Student: The target is a bacterial phosphoglycerate mutase family protein, and the starting design is a 63-residue minibinder.

Target: MIHVYFIRHGQTQWNCERRLQGRTDIPLNEAGRQQISAYQLPSNLSSLRWFHSPLLRAQQTAELLCVDAQTEMALIEMSWGEWEGKTLQQLRSQDPCYFAKQEALGLDLKPQNAESPRLVAARVSTWVESLAIDNEEHYIGCVSHKGVIRAIYALATNWNMLGKAQHKMDYHCAQHFCFDRGRWSIVELNIPL

Starting design: MTKKERHKRGFEKYMKKLLKKYGEEREFLKKYEKRVLEYYEGDDDDFDEEDPLFGYNYDPKEY

Folding the sequences together gives this model.
Amino acid sequence: MIHVYFIRHGQTQWNCERRLQGRTDIPLNEAGRQQISAYQLPSNLSSLRWFHSPLLRAQQTAELLCVDAQTEMALIEMSWGEWEGKTLQQLRSQDPCYFAKQEALGLDLKPQNAESPRLVAARVSTWVESLAIDNEEHYIGCVSHKGVIRAIYALATNWNMLGKAQHKMDYHCAQHFCFDRGRWSIVELNIPL
Amino acid sequence: MTKKERHKRGFEKYMKKLLKKYGEEREFLKKYEKRVLEYYEGDDDDFDEEDPLFGYNYDPKEY
């Protein structure tokens, strides 16, 4: 059984511009640095074993949280492939029927040269499973991305990403999940930071 | 008007243009429209303005 606390990286300029970032390595902006620096990470979380996505925005977030974190490739953001750098408006105006058909795939949405949310959740699950080799209960912290956290949430709630989610995650909070015997479950959402 | 209600109006404007332009895709687009409108009939608590695909963000200023 592995307990996983997710924290999303701080704001970047592409968040402000509403551009899909994916694997594009955009750093935190000043507002993002200030937001993360203002977090008061509970002592029971700050003492965990921490990992962060290899992307600069996640690395910078982990540094500002003052956690001693390892880089973990499995925590990298969903690749958006050919859609990276584009806004939703641009995608909808460039090829509206293709965009709508992709969106209708939910968990299996996969633009050209991209990942699907299902593939993201699979690689995170494989990594987390590899940490549970001794059958002991483990607690870890992960600095990652909205695409990763939403994919894990979708598995934990058996949601195909179509229609209304059962919960609303506040990405300025920590999200606590549990992985046990190949299954994700929610422990506690929206833990204040 | 809530942010979710504003985005619903944006989506309605977007779909009106699509259904007019893409007659060959009408059956699919009507099913897609129905599903997205069902999202907007829920409480504002589930709205995520920052999620372009999974929050159905349709800012009316952009459409």
């Amino acid at each position: 059984m592995i307990h996983v606390y997710f924290i999303r990286h701080g704001q970047t300029q592409w968040n402000c511009e509403r551009r899909l970032q994916g694997r594009t390595d955009i750093p935190l902006n000043e507002a993002g640095r200030q937001q993360i620096s203002a977090y008061q990470l509970p002592s029971n979380l700050s003492s965990l074993r921490w990992f962060h996505s290899p992307l600069l925005r996640a690395q910078q977030t982990a540094e500002l949280l003052c956690v001693d974190a390892q880089t973990e490739m499995a925590l990298i953001e969903m690749s958006w492939g050919e859609w990276e750098g584009k806004t939703l408006q641009q995608l909808r105006s460039q090829d509206p029927c293709y965009f709508a058909k992709q969106e209708a795939l939910g968990l299996d949405l996969k633009p050209q040269n991209a990942e699907s949310p299902r593939l993201v959740a699979a690689r995170v699950s494989t990594w987390v499973e590899s940490l549970a080799i001794d059958n002991e209960e483990h607690y870890i912290g992960c600095v990652s991305h909205k695409g990763v956290i939403r994919a894990i949430y979708a598995l934990a709630t058996n949601w195909n990403m179509l229609g209304k989610a059962q919960h609303k995650m506040d990405y300025h909070c920590a999200q606590h999940f549990c992985f046990d015997r190949g299954r994700w479950s929610i422990v506690e959402l929206n833990i204040p930071l | 008007m809530t942010k979710k209600e504003r985005h619903k109006r944006g989506f309605e404007k977007y779909m009106k243009k699509l259904l007019k332009k893409y007659g060959e895709e009408r059956e699919f687009l009507k099913k897609y429209e129905k599903r997205v409108l069902e999202y907007y009939e829920g409480d504002d608590d589930d709205f995520d303005e920052e999620d372009p695909l999974f929050g159905y963000n349709y800012d009316p200023k952009e459409y």

How does the binder sit?

Tutor: All structures and binding effects here are computed, not measured. The binder's Y14, L18, Y22, F28 and Y32 line the target's surface from R92 to A104. A long binder loop sets L53 among the target's W80, L88, F99 and L109, and pairs acidic residues with its R18, K146, R150 and K164. Each step modifies the reference, the best design so far.

Student: What is the predicted verdict on D51S with F54L: tighter, looser or the same?

Tutor: About the same, so the reference stays. In the loop, S51 replaces a salt bridge to the target's R150 with a hydrogen bond. L54 leaves R150, keeps M161, and reaches W159 and E103. The gains may offset the losses.

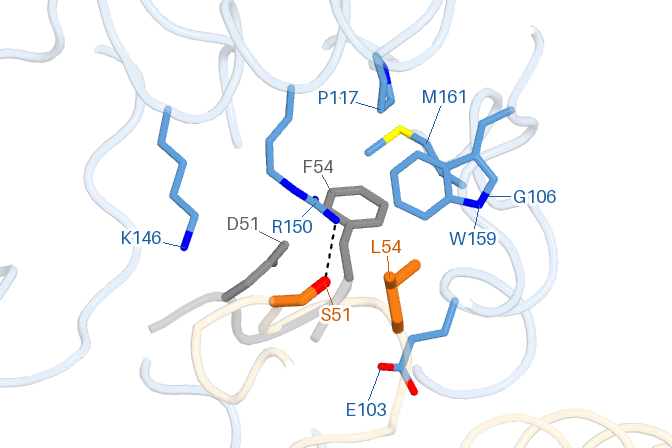
D51S and F54L near the target's E103, R150, W159 and M161, with old side chains gray, new ones orange and target residues blue. Only one of the repeated predictions is pictured each time, with dashes for its possible hydrogen bonds; a bond that most other predictions lack is treated as absent in the text.

Student: Is F28Q bad news for binding?

Tutor: Yes, it is predicted to be, and we discard it. F28, in the second helix, covers the target's A100, K101 and A104. Glutamine gives no reliable placement, probably because a polar amide suits that patch less than a hydrophobic ring.

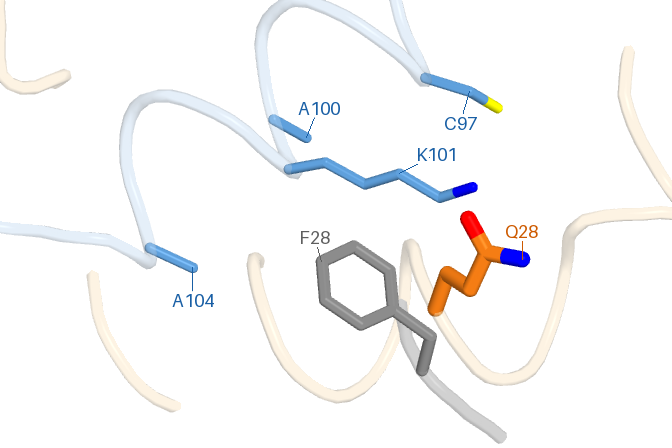
F28Q beside the target's A100, K101 and A104.

Student: Is binding gained or reduced with R35M and L53I?

Tutor: Gained, by a large predicted margin, making this the reference. Helical position 35 sheds its charge and moves from the target's L162 to A104. I53 keeps W80, L88 and F99, trades E103 and L109 for L20, and adds a backbone hydrogen bond to R150. Nonpolar fit may improve, but neither substitution can take sole credit.

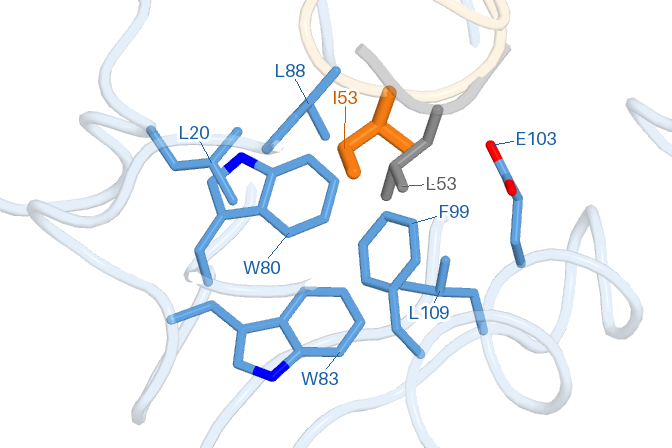
L53I among the target's L20, W80, L88 and F99.

Student: Assume D43E and D51E go in. Is binding predicted to drop?

Tutor: No, it stays about level, and the reference stands. Loop position 43 loses a marginal contact with the target's K164. E51 still touches K146 and R150 but without aspartate's salt bridges, which therefore seem dispensable.

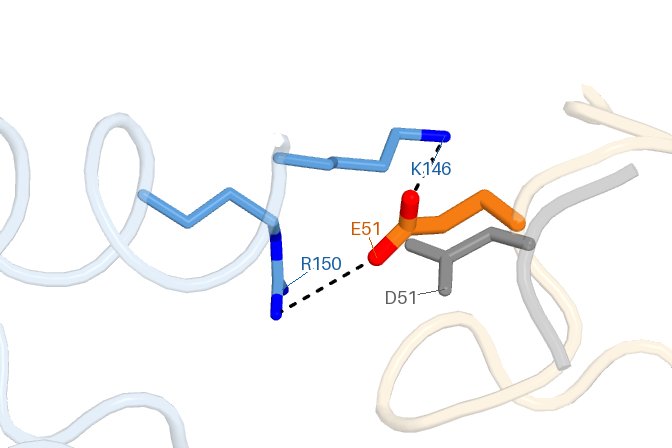
D51E beside the target's K146 and R150.

Student: Should Y32I with Y39E go into affinity maturation?

Tutor: No, predicted binding falls sharply, with no dependable pose. In the second helix, Y32 rests on the target's A100 and hydrogen-bonds to E103, while Y39 lies against K164. Both rings disappear together, so either loss could be responsible.

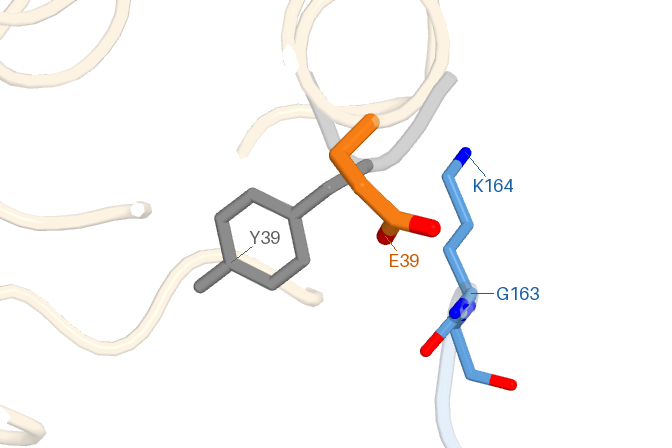
Y39E near the target's G163 and K164.

Student: Do Y32W and I53F compromise recognition?

Tutor: No, predicted recognition is about unchanged, and we keep the reference. W32 loses the hydrogen bond but covers the target's A100, E103 and A104. F53 keeps W80 and shifts toward M78 and L109, losing the backbone bond to R150. Together, these larger rings appear tolerated.

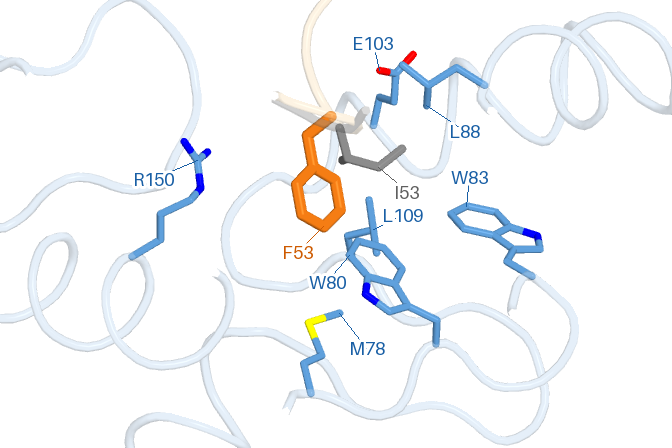
I53F among the target's M78, W80 and L109.

Student: And the verdict on D45E?

Tutor: Much the same predicted binding, so it is not adopted. The loop's backbone hydrogen bond to the target's K168 fades to a faint contact, suggesting it contributes little.

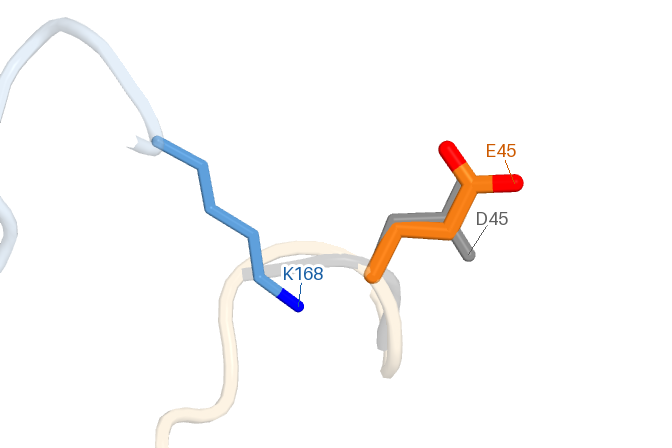
D45E beside the target's K168.

Student: Is Y32L bad news?

Tutor: Yes, predicted binding is far weaker, so tyrosine stays. Leucine still meets the target's A100 but cannot hydrogen-bond to E103, and the binder's L29 and M35 lose contacts too. Since tryptophan is tolerated without that bond, a broad aromatic face may be what matters.

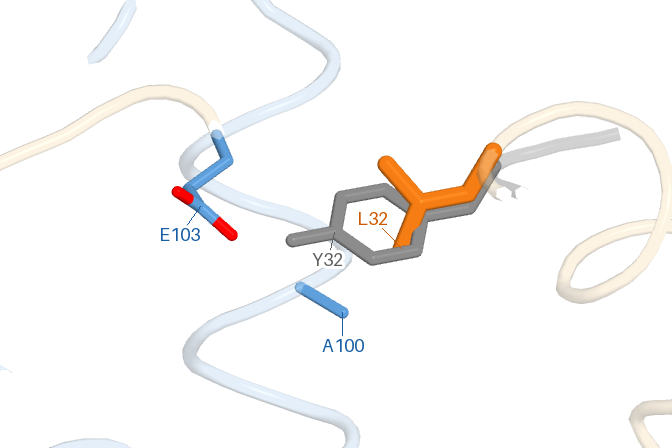
Y32L beside the target's A100 and E103.

Student: Is binding gained or reduced with P52E?

Tutor: Gained, in the prediction, and this becomes the reference. The loop residue moves from the target's L88 to L20. The binder's I53 gains W83, and Y14 hydrogen-bonds to the backbone of the target's R92. E52 forms no salt bridge, so removing the rigid proline may simply let the loop settle better.

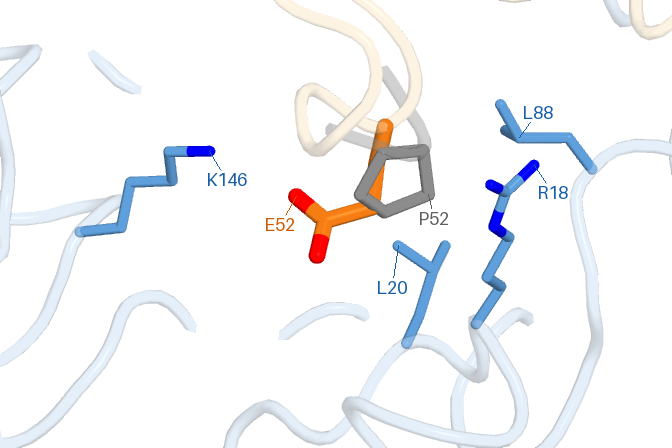
P52E near the target's R18, L20, L88 and K146.

Student: Suppose we introduce Y58R. Does predicted binding drop?

Tutor: Yes, so we leave it out. Y58, toward the binder's tail, lies against the target's R92. Arginine gains a salt bridge to E103 but puts a positive charge beside R92, and other loop contacts lapse. Repulsion and lost ring packing plausibly outweigh the new pair.

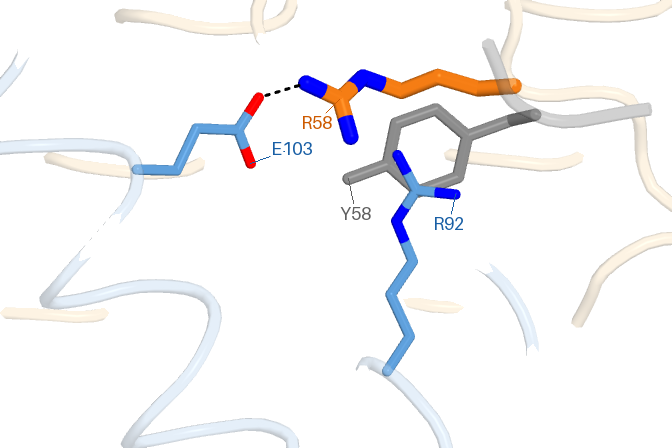
Y58R near the target's R92 and E103.

Student: Should K13R and P60E go into affinity maturation?

Tutor: Yes, they improve predicted binding and form the new reference. Neither position, in the first helix and the tail respectively, holds a lasting target contact before or after. The binder's Y39 gains the target's G163 while M35 loses A104, which does little to explain the improvement.

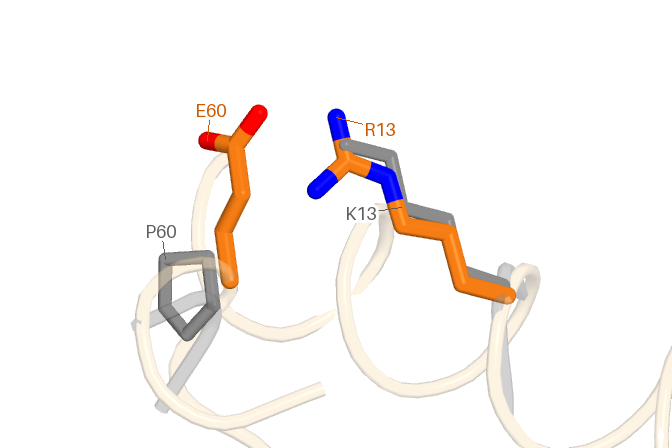
K13R and P60E, with no target residue close enough to show.

Student: Do L29V and F54N compromise recognition?

Tutor: Yes, severely in the prediction, leaving no trustworthy pose, so both are dropped. Helical L29 touches the target's C97, while F54 fits against E103, G106, L109 and M161. Valine is shorter and asparagine polar, so lost hydrophobic contact is a likely cause, though we cannot apportion it.

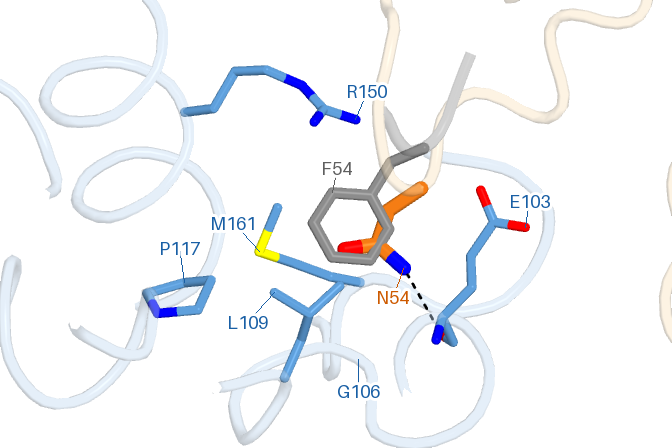
F54N near the target's E103, G106, L109 and M161.

Student: Tighter, looser or the same with Y39Q and E49D?

Tutor: Looser, as modelled, so the reference holds. Q39 hydrogen-bonds to the backbone of the target's G163 but gives up tyrosine's contact with K164. Loop position 49 has no persistent contact either way. That points tentatively to the lost ring.

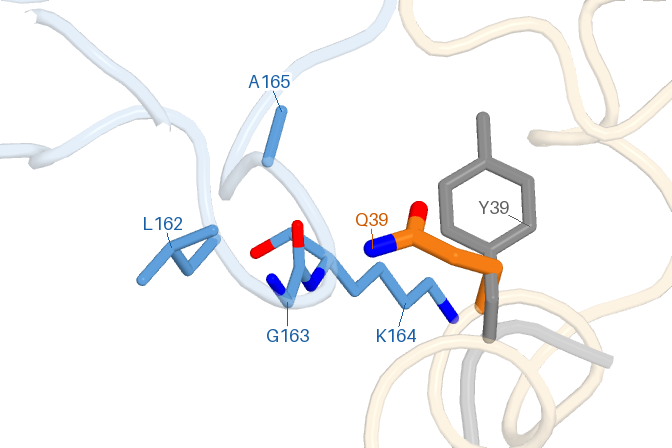
Y39Q beside the target's G163 and K164.

Student: Is I53S bad news?

Tutor: Yes, the predicted loss is large, and isoleucine stays. I53 nestles among the target's W80, W83, F99, E103 and L109, whereas serine only grazes L88, K146 and R150 and loses the backbone bond to R150. A small polar side chain presumably leaves this hydrophobic pocket unfilled.

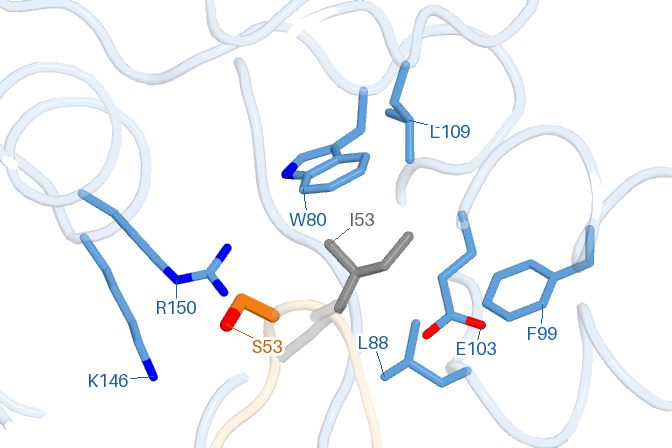
I53S near the target's W80, F99, L109 and R150.

Student: Is binding gained or reduced with R13K and I53L?

Tutor: Reduced, by the prediction, so neither is kept. Position 13 remains off the interface. L53 retains the target's W80, F99, L109 and the R150 bond, but exchanges W83 and E103 for L88. Isoleucine's branching may fit better, although R13K could also contribute.

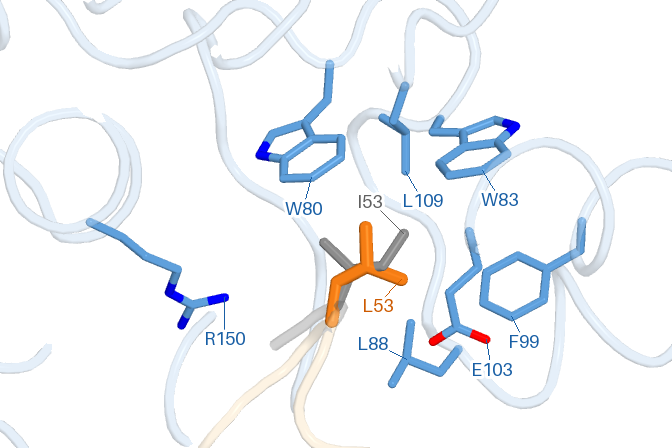
I53L among the target's W80, W83, L88, F99 and L109.

Student: Which design is best overall?

Tutor: The one carrying K13R, R35M, P52E, L53I and P60E. Its predicted binding is far better than the starting design's, with a confidently modelled interface.

Final design: MTKKERHKRGFERYMKKLLKKYGEEREFLKKYEKMVLEYYEGDDDDFDEEDEIFGYNYDEKEY

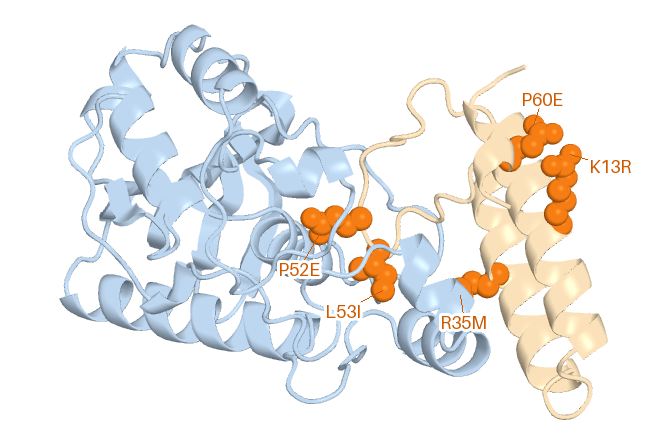
The final complex, with the target pale blue, the binder pale orange and side chains that differ from the start as orange spheres.

Student: So what does this target want from a binder?

Tutor: The predictions favor a substantial hydrophobic side chain at binder position 53, with isoleucine in the best design, to fill the target's pocket around W80, F99 and L109. They favor aromatic rings at binder positions 28 and 32 over the target's A100, and tyrosine at 58 against its R92. Less certainly, because the substitutions come in pairs, they favor keeping the binder's L29, Y39 and a hydrophobic residue at 54. Glutamate is preferred to proline at 52, while the salt bridges from 51 appear optional. They argue against polar replacements at 28 or 53, leucine at 32, and a positive charge facing the target's R92.